# Reviewing a helical minibinder for BLOC-1 subunit 5

A single tryptophan sits among the helical residues of this site on the target, biogenesis of lysosome-related organelles complex 1 (BLOC-1) subunit 5 from Ditrysia. The binder has 65 residues, forming two helices joined by a loop.

Target sequence: MTMTELSREIGEIWSRLFDHRPFLNGEIKYMLKEFEEKRGDREVENLFKILEKITEIKDNESERIRKSGHNALPVLSEKLEQALNLCEELEKDYLETQKVCQKQIKSNQELRKREWDKFIDDMNFKCQRIDNAFEEKEEELRDLYADLKHKLNIADI

Starting binder: SSPEEAEENNRRFLEYIRGLADELKEKLIKAGLDPKEAEKIAEILYQYNVDYVESVDQLRKELFS

Here is the predicted structure of the unmutated complex.
Amino acid sequence: MTMTELSREIGEIWSRLFDHRPFLNGEIKYMLKEFEEKRGDREVENLFKILEKITEIKDNESERIRKSGHNALPVLSEKLEQALNLCEELEKDYLETQKVCQKQIKSNQELRKREWDKFIDDMNFKCQRIDNAFEEKEEELRDLYADLKHKLNIADI
Amino acid sequence: SSPEEAEENNRRFLEYIRGLADELKEKLIKAGLDPKEAEKIAEILYQYNVDYVESVDQLRKELFS
């Protein structure tokens, strides 16, 4: 093994000791995954609460509709008029429900985007803090390497 | 889970860094450096990476506190 080959190998090992990119990228991946998992758990819990509320509403609506349908209708003309009124009420309820659902979907999409953007901003801020904190130490170690090269007569390749 | 995967990522990285630091020490000795000084330099670089891993771990704790 030549001194030139040994010098190259030392330089390669030194460079690898400062290459944090694969490690940091892996940690970022796991932090993003953890955020999504924790948000998903909260969303599942909220879904169960929504399902309970829908069941309560459904039972109340079924009772109201049942009571409306039990009204006595002595003549055919009155039965037809009541049936038309029920159709109008059902159409109104359907349209109101659809409007509320669309509004809630849009609101949820906006909330999820804001939560994600806030998390990304906080993560980027903290990553920059780490970069800044280690910048001075990296410079110290680079100076150590330069001194070591001089001491050992290792050529910079 | 992600916290467990992050801990495994830390362990694997530090094992890799341990190997690089040991290899650096061996090659510095071959290049003529005193064995005690070669070990000191290798441990400085190893500890630098330990400190980096600990800083990233603290960042993760702050994000999810």

All structures and shifts in binding described here are computed by a model, not measured. Each design is compared with the parent sequence, the best so far, and its changes carry forward only where stated. Residues belong to the binder unless assigned to the target.

## Design 1

Arginine goes in place of Lys30, which touches target Leu6, and aspartate in place of Leu63, which rests against target Phe119, Asp122, Met123 and Lys126. The pair is predicted to be harmful. Arg30 only grazes the target and Asp63 has no stable partner, probably because a carboxylate suits that partly oily, partly acidic patch poorly.

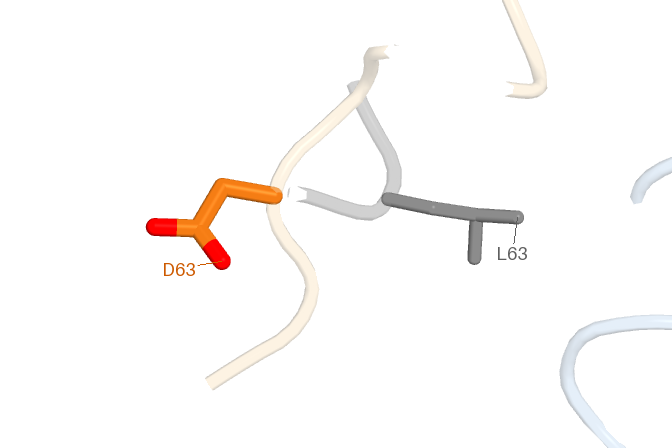
Aspartate in place of Leu63, with the old binder overlaid on the new pose; old side chains are gray, new ones orange, and target residues, when near enough to draw, blue. The close-ups each come from a single predicted structure, whose polar contacts are dashed; a bond that most other predictions lack is treated as absent in the text.

## Design 2

The first helix takes glutamine in place of Glu5, which touches target Tyr30 and pairs with target Lys33, and tyrosine in place of Phe13, beside target Phe23. Predicted to be helpful, both changes enter the parent sequence. Gln5 trades the salt bridge for a hydrogen bond, while both positions keep their packing partners. Such similar contacts leave the gain unexplained.

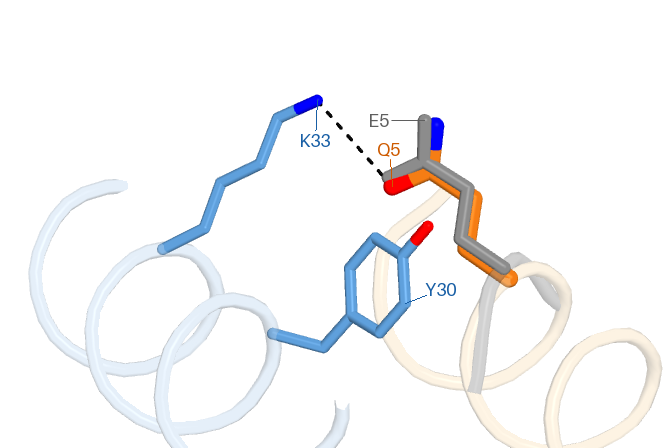
Glutamine in place of Glu5, with target Tyr30 and Lys33.

## Design 3

On the second helix, phenylalanine stands in place of Leu45, which contacts target Trp14, Leu17, Phe18 and Leu141, and glutamate in place of Tyr52, which contacts target His20, Phe23, Ile130 and Phe134. This is predicted to be very harmful. The binder can no longer be placed reliably. Crowding at 45 or a charge amid nonpolar neighbors at 52 could be responsible.

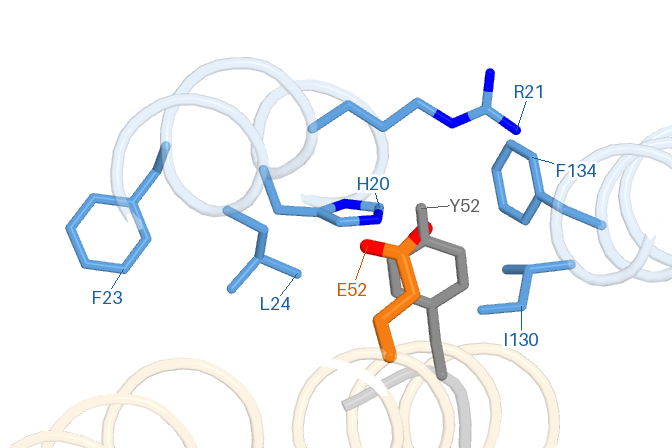
Glutamate in place of Tyr52, with target His20, Phe23, Ile130 and Phe134.

## Design 4

Threonine in place of Tyr52, at that same aromatic cluster, accompanies asparagine in place of Arg60, which lies against target Met31. The combination is predicted to be severely harmful. The binder shifts, and although Asn60 hydrogen-bonds to target Glu27, Thr52 merely brushes target His20. Threonine seems too short to span the cluster.

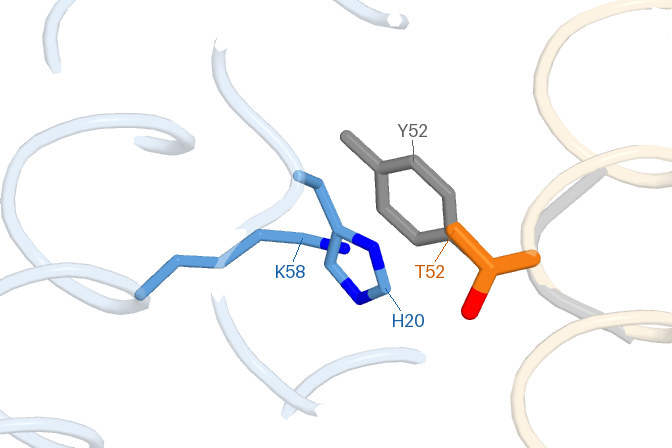
Threonine in place of Tyr52, old binder overlaid on the new pose, with target His20 and Lys58.

## Design 5

This design has aspartate in place of Glu23, next to target Ile13, and alanine in place of Ser55, against target Ile130 and Phe134. The changes are predicted to be helpful and are carried forward. Both positions keep their partners. Alanine plausibly suits the nonpolar surface and the helix better than serine, though its effect is not isolated.

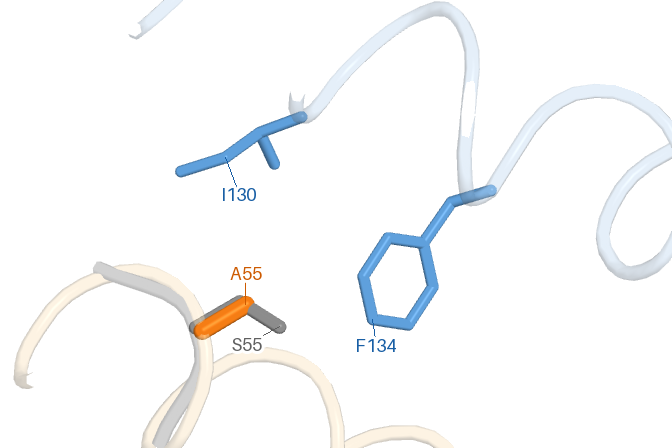
Alanine in place of Ser55, with target Ile130 and Phe134.

## Design 6

The loop receives methionine in place of Leu33, which touches target Leu148 and Lys151, while phenylalanine goes in place of Leu63, by target Phe119 and Met123. Together they are predicted to be harmful. Met33 exchanges target Lys151 for Leu152, and Phe63 keeps leucine's partners. Tyr48 loses two hydrogen bonds, suggesting that the new shapes disturb the fit elsewhere.

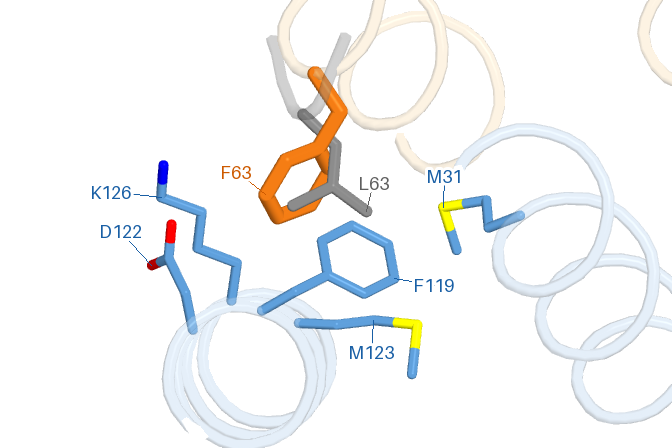
Phenylalanine in place of Leu63, with target Phe119, Asp122, Met123 and Lys126.

## Design 7

Leucine in place of Lys30, a neighbor of target Leu6, joins threonine in place of Tyr52, in the target's aromatic cluster. The predicted effect is very harmful. Leu30 hardly reaches its partner, and Thr52 retains only target His20. Two large losses now share Thr52, which points to the missing ring.

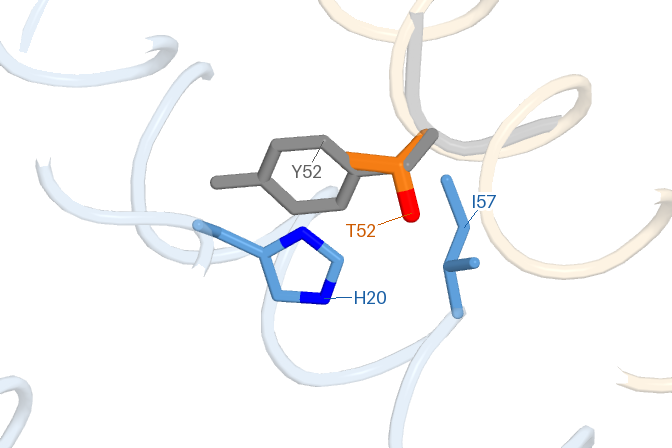
Threonine in place of Tyr52, old binder overlaid on the new pose, with target His20 and Ile57.

## Design 8

Tryptophan goes in place of Tyr16, which skims target Arg16, and arginine in place of Phe64, which meets target Met31, Glu34, Phe35 and Phe119. The pairing is predicted to be harmful. Trp16 leans on target Arg16, but Leu20 loses that contact. Arg64 has only a salt bridge to target Glu34, probably a poor exchange for hydrophobic packing.

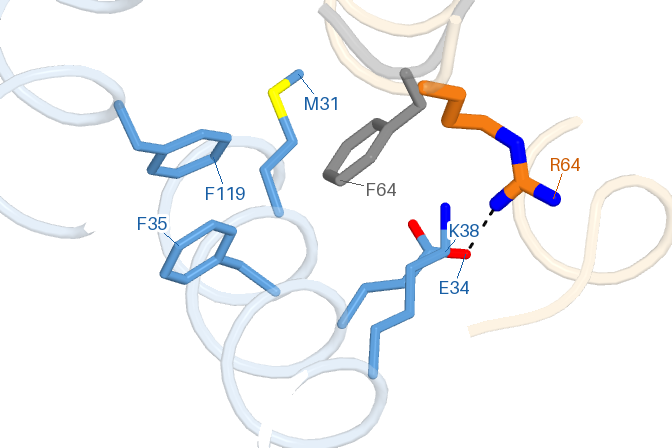
Arginine in place of Phe64, with target Met31, Glu34, Phe35 and Phe119.

## Design 9

Glutamate returns in place of Gln5, now only grazing target Tyr30, with methionine in place of Leu24, which contacts target Ile13, Trp14 and Leu17. These changes are predicted to be harmful. Glu5 regains its salt bridge, and Met24 trades target Leu17 for Ile10. Ile41 and Leu45 each lose a contact, so methionine may unsettle nearby packing.

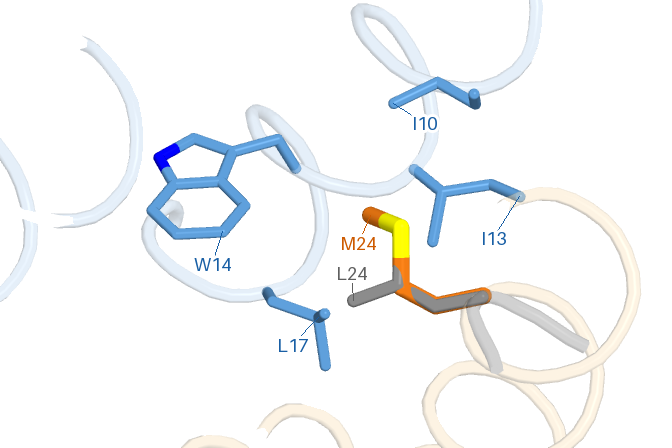
Methionine in place of Leu24, with target Ile10, Ile13, Trp14 and Leu17.

## Design 10

Here arginine sits in place of Asp23, beside target Ile13, and serine in place of Val56, against target Phe23 and Glu27. A harmful effect is predicted. Arg23 keeps its partner, but Lys27 loses packing on target Glu9 and Ile13, and Ser56 retains only target Phe23. Either loss could account for the result.

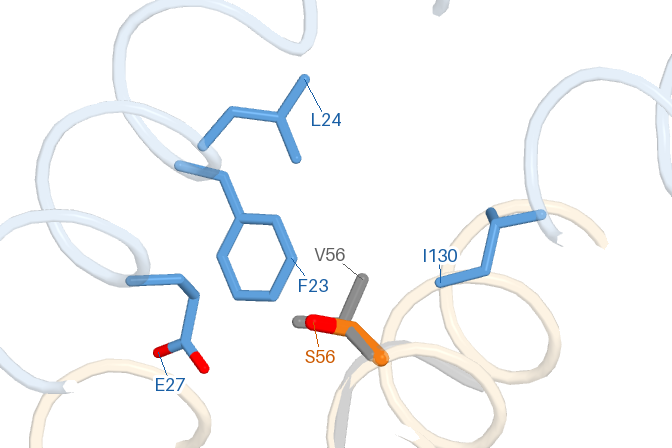
Serine in place of Val56, with target Phe23, Leu24, Glu27 and Ile130.

## Design 11

The changes are leucine in place of Asp23, on target Ile13, and phenylalanine in place of Ala31, between target Leu6 and Leu152. They are predicted to be harmful. Leu23 keeps its contact and Phe31 adds target Met3, Ser7 and Ile10, yet Lys27 again loses packing. Larger neighbors may displace that lysine.

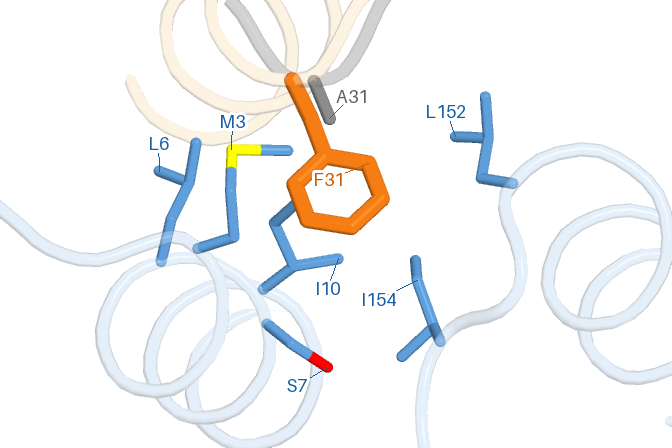
Phenylalanine in place of Ala31, with target Met3, Leu6, Ile10 and Leu152.

## Design 12

Valine in place of Leu24, on target Ile13, Trp14 and Leu17, comes with arginine in place of Phe64, on the patch around target Phe35. This is predicted to be strongly harmful. Val24 reaches only target Ile13, and Arg64 again gives up the hydrophobic partners. The loss exceeds that of Design 8, suggesting that valine is too small here.

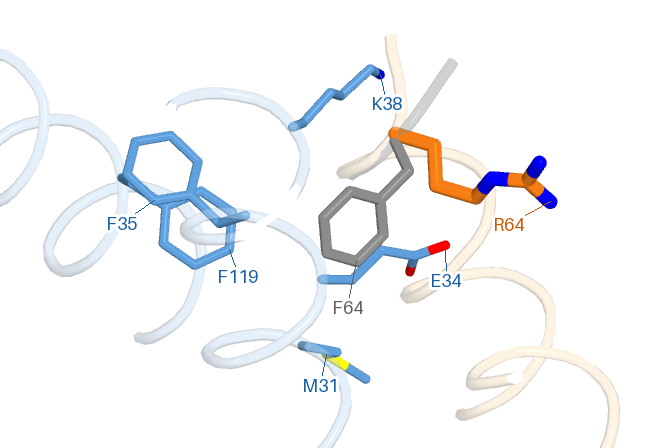
Arginine in place of Phe64, with target Glu34, Phe35, Lys38 and Phe119.

## Design 13

The second helix takes valine in place of Tyr52, in the target's aromatic cluster, and histidine in place of Leu63, by target Phe119 and Met123. The predicted outcome is very harmful. Val52 holds only target His20, and His63 makes no lasting contact. A small side chain at 52 appears insufficient even when hydrophobic.

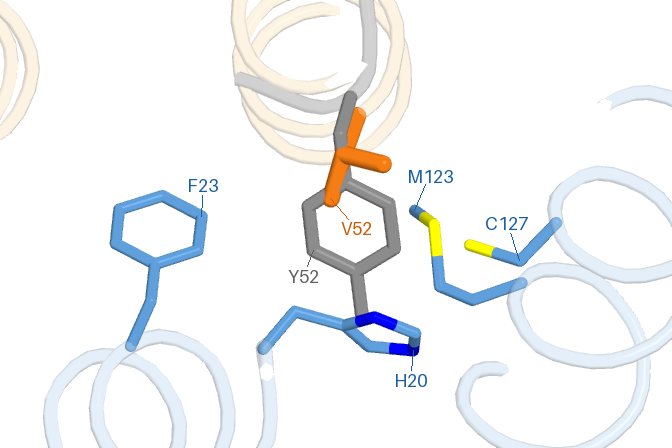
Valine in place of Tyr52, with target His20, Phe23, Met123 and Cys127.

## Design 14

Alanine goes in place of Ser2, lightly touching target Glu34, and phenylalanine in place of Leu24, on target Ile13, Trp14 and Leu17. The pair is predicted to be harmless, with no clear gain, so the parent sequence stands. Ala2 meets target Lys33 and Glu34. Phe24 gains target Ile10 and Leu148 but loses Leu17, perhaps an even trade.

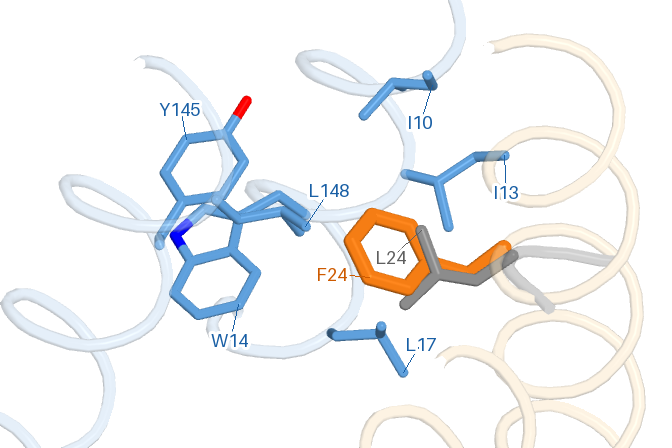
Phenylalanine in place of Leu24, with target Ile10, Ile13, Trp14 and Leu148.

## Design 15

Glutamine in place of Leu20, which touches target Ile13, Arg16 and Leu17, accompanies isoleucine in place of Leu28, which touches target Ile10 and Leu148. The changes are predicted to be harmless, essentially neutral, and are not kept. Ile28 preserves its contacts, while a hydrogen bond from Gln20 to target Arg16 may offset lost packing.

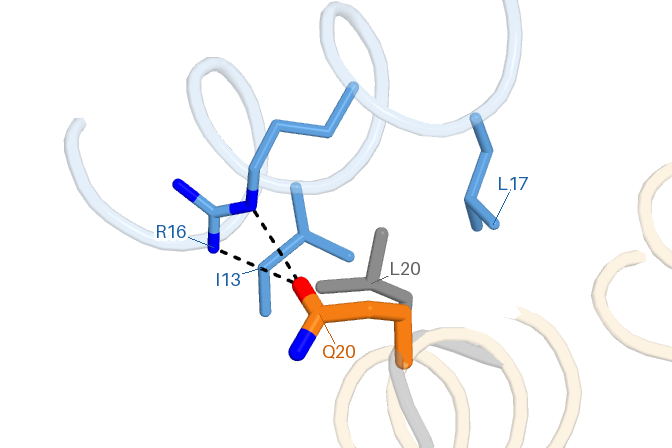
Glutamine in place of Leu20, with target Ile13, Arg16 and Leu17.

## Design 16

Isoleucine appears in place of Leu24, on target Ile13, Trp14 and Leu17, and leucine in place of Ile44, which skims target Lys137 and Leu141. The exchange is predicted to be harmful. Ile24 adds target Ile10, but Leu44 has no stable contact and Leu28 loses target Leu148. Altered branching may disturb the packing.

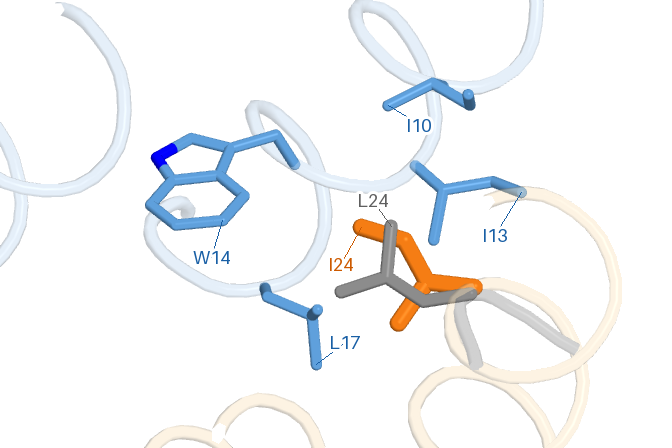
Isoleucine in place of Leu24, with target Ile10, Ile13, Trp14 and Leu17.

## Design 17

Aspartate goes in place of Leu28, between target Ile10 and Leu148, and glutamine in place of Lys30, on target Leu6. The two are predicted to be helpful and are kept. Gln30 holds the same partner, while Asp28 hydrogen-bonds to target Tyr145. That bond may outweigh the lost leucine packing, although neither change is tested alone.

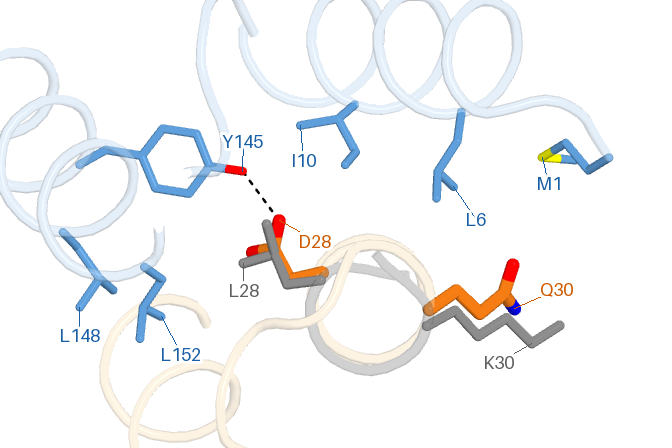
Aspartate in place of Leu28 and glutamine in place of Lys30, with target Leu6, Ile10, Tyr145 and Leu148.

## What the target wants

Design 17 is the best overall and is predicted to bind far better than the start. It carries Gln5, Tyr13, Asp23, Asp28, Gln30 and Ala55.

Final binder: SSPEQAEENNRRYLEYIRGLADDLKEKDIQAGLDPKEAEKIAEILYQYNVDYVEAVDQLRKELFS

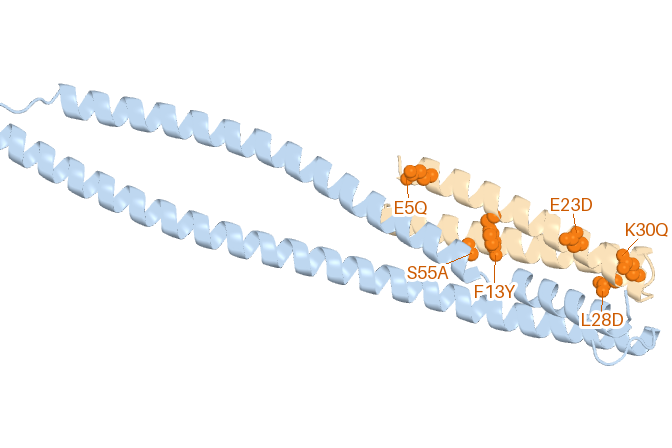
The final complex, with the target pale blue, the binder pale orange and changed side chains as orange spheres.

The predictions favor a long hydrophobic face with polar contacts along its margins, though paired changes make each position's role an inference. The strongest case is for Tyr52, whose ring spans target His20, Phe23, Ile130 and Phe134 and which hydrogen-bonds to target Asp131 in the final model. Leu45, Tyr48, a small Ala55 and a nonpolar Val56 surround it, while Leu63 and Phe64 cover the patch around target Phe119.

Beside target Trp14, position 24 favors leucine and tolerates phenylalanine. Polar side chains fit at 5, 23, 28 and 30, with Gln5 and Asp28 both finding hydrogen-bond partners.

The predictions argue against small or charged residues at 52, polar ones at 56, 63 or 64, valine at 24, and added bulk at 23, 31 or 63. They also warn against accepting a new salt bridge or extra contacts at the cost of established packing.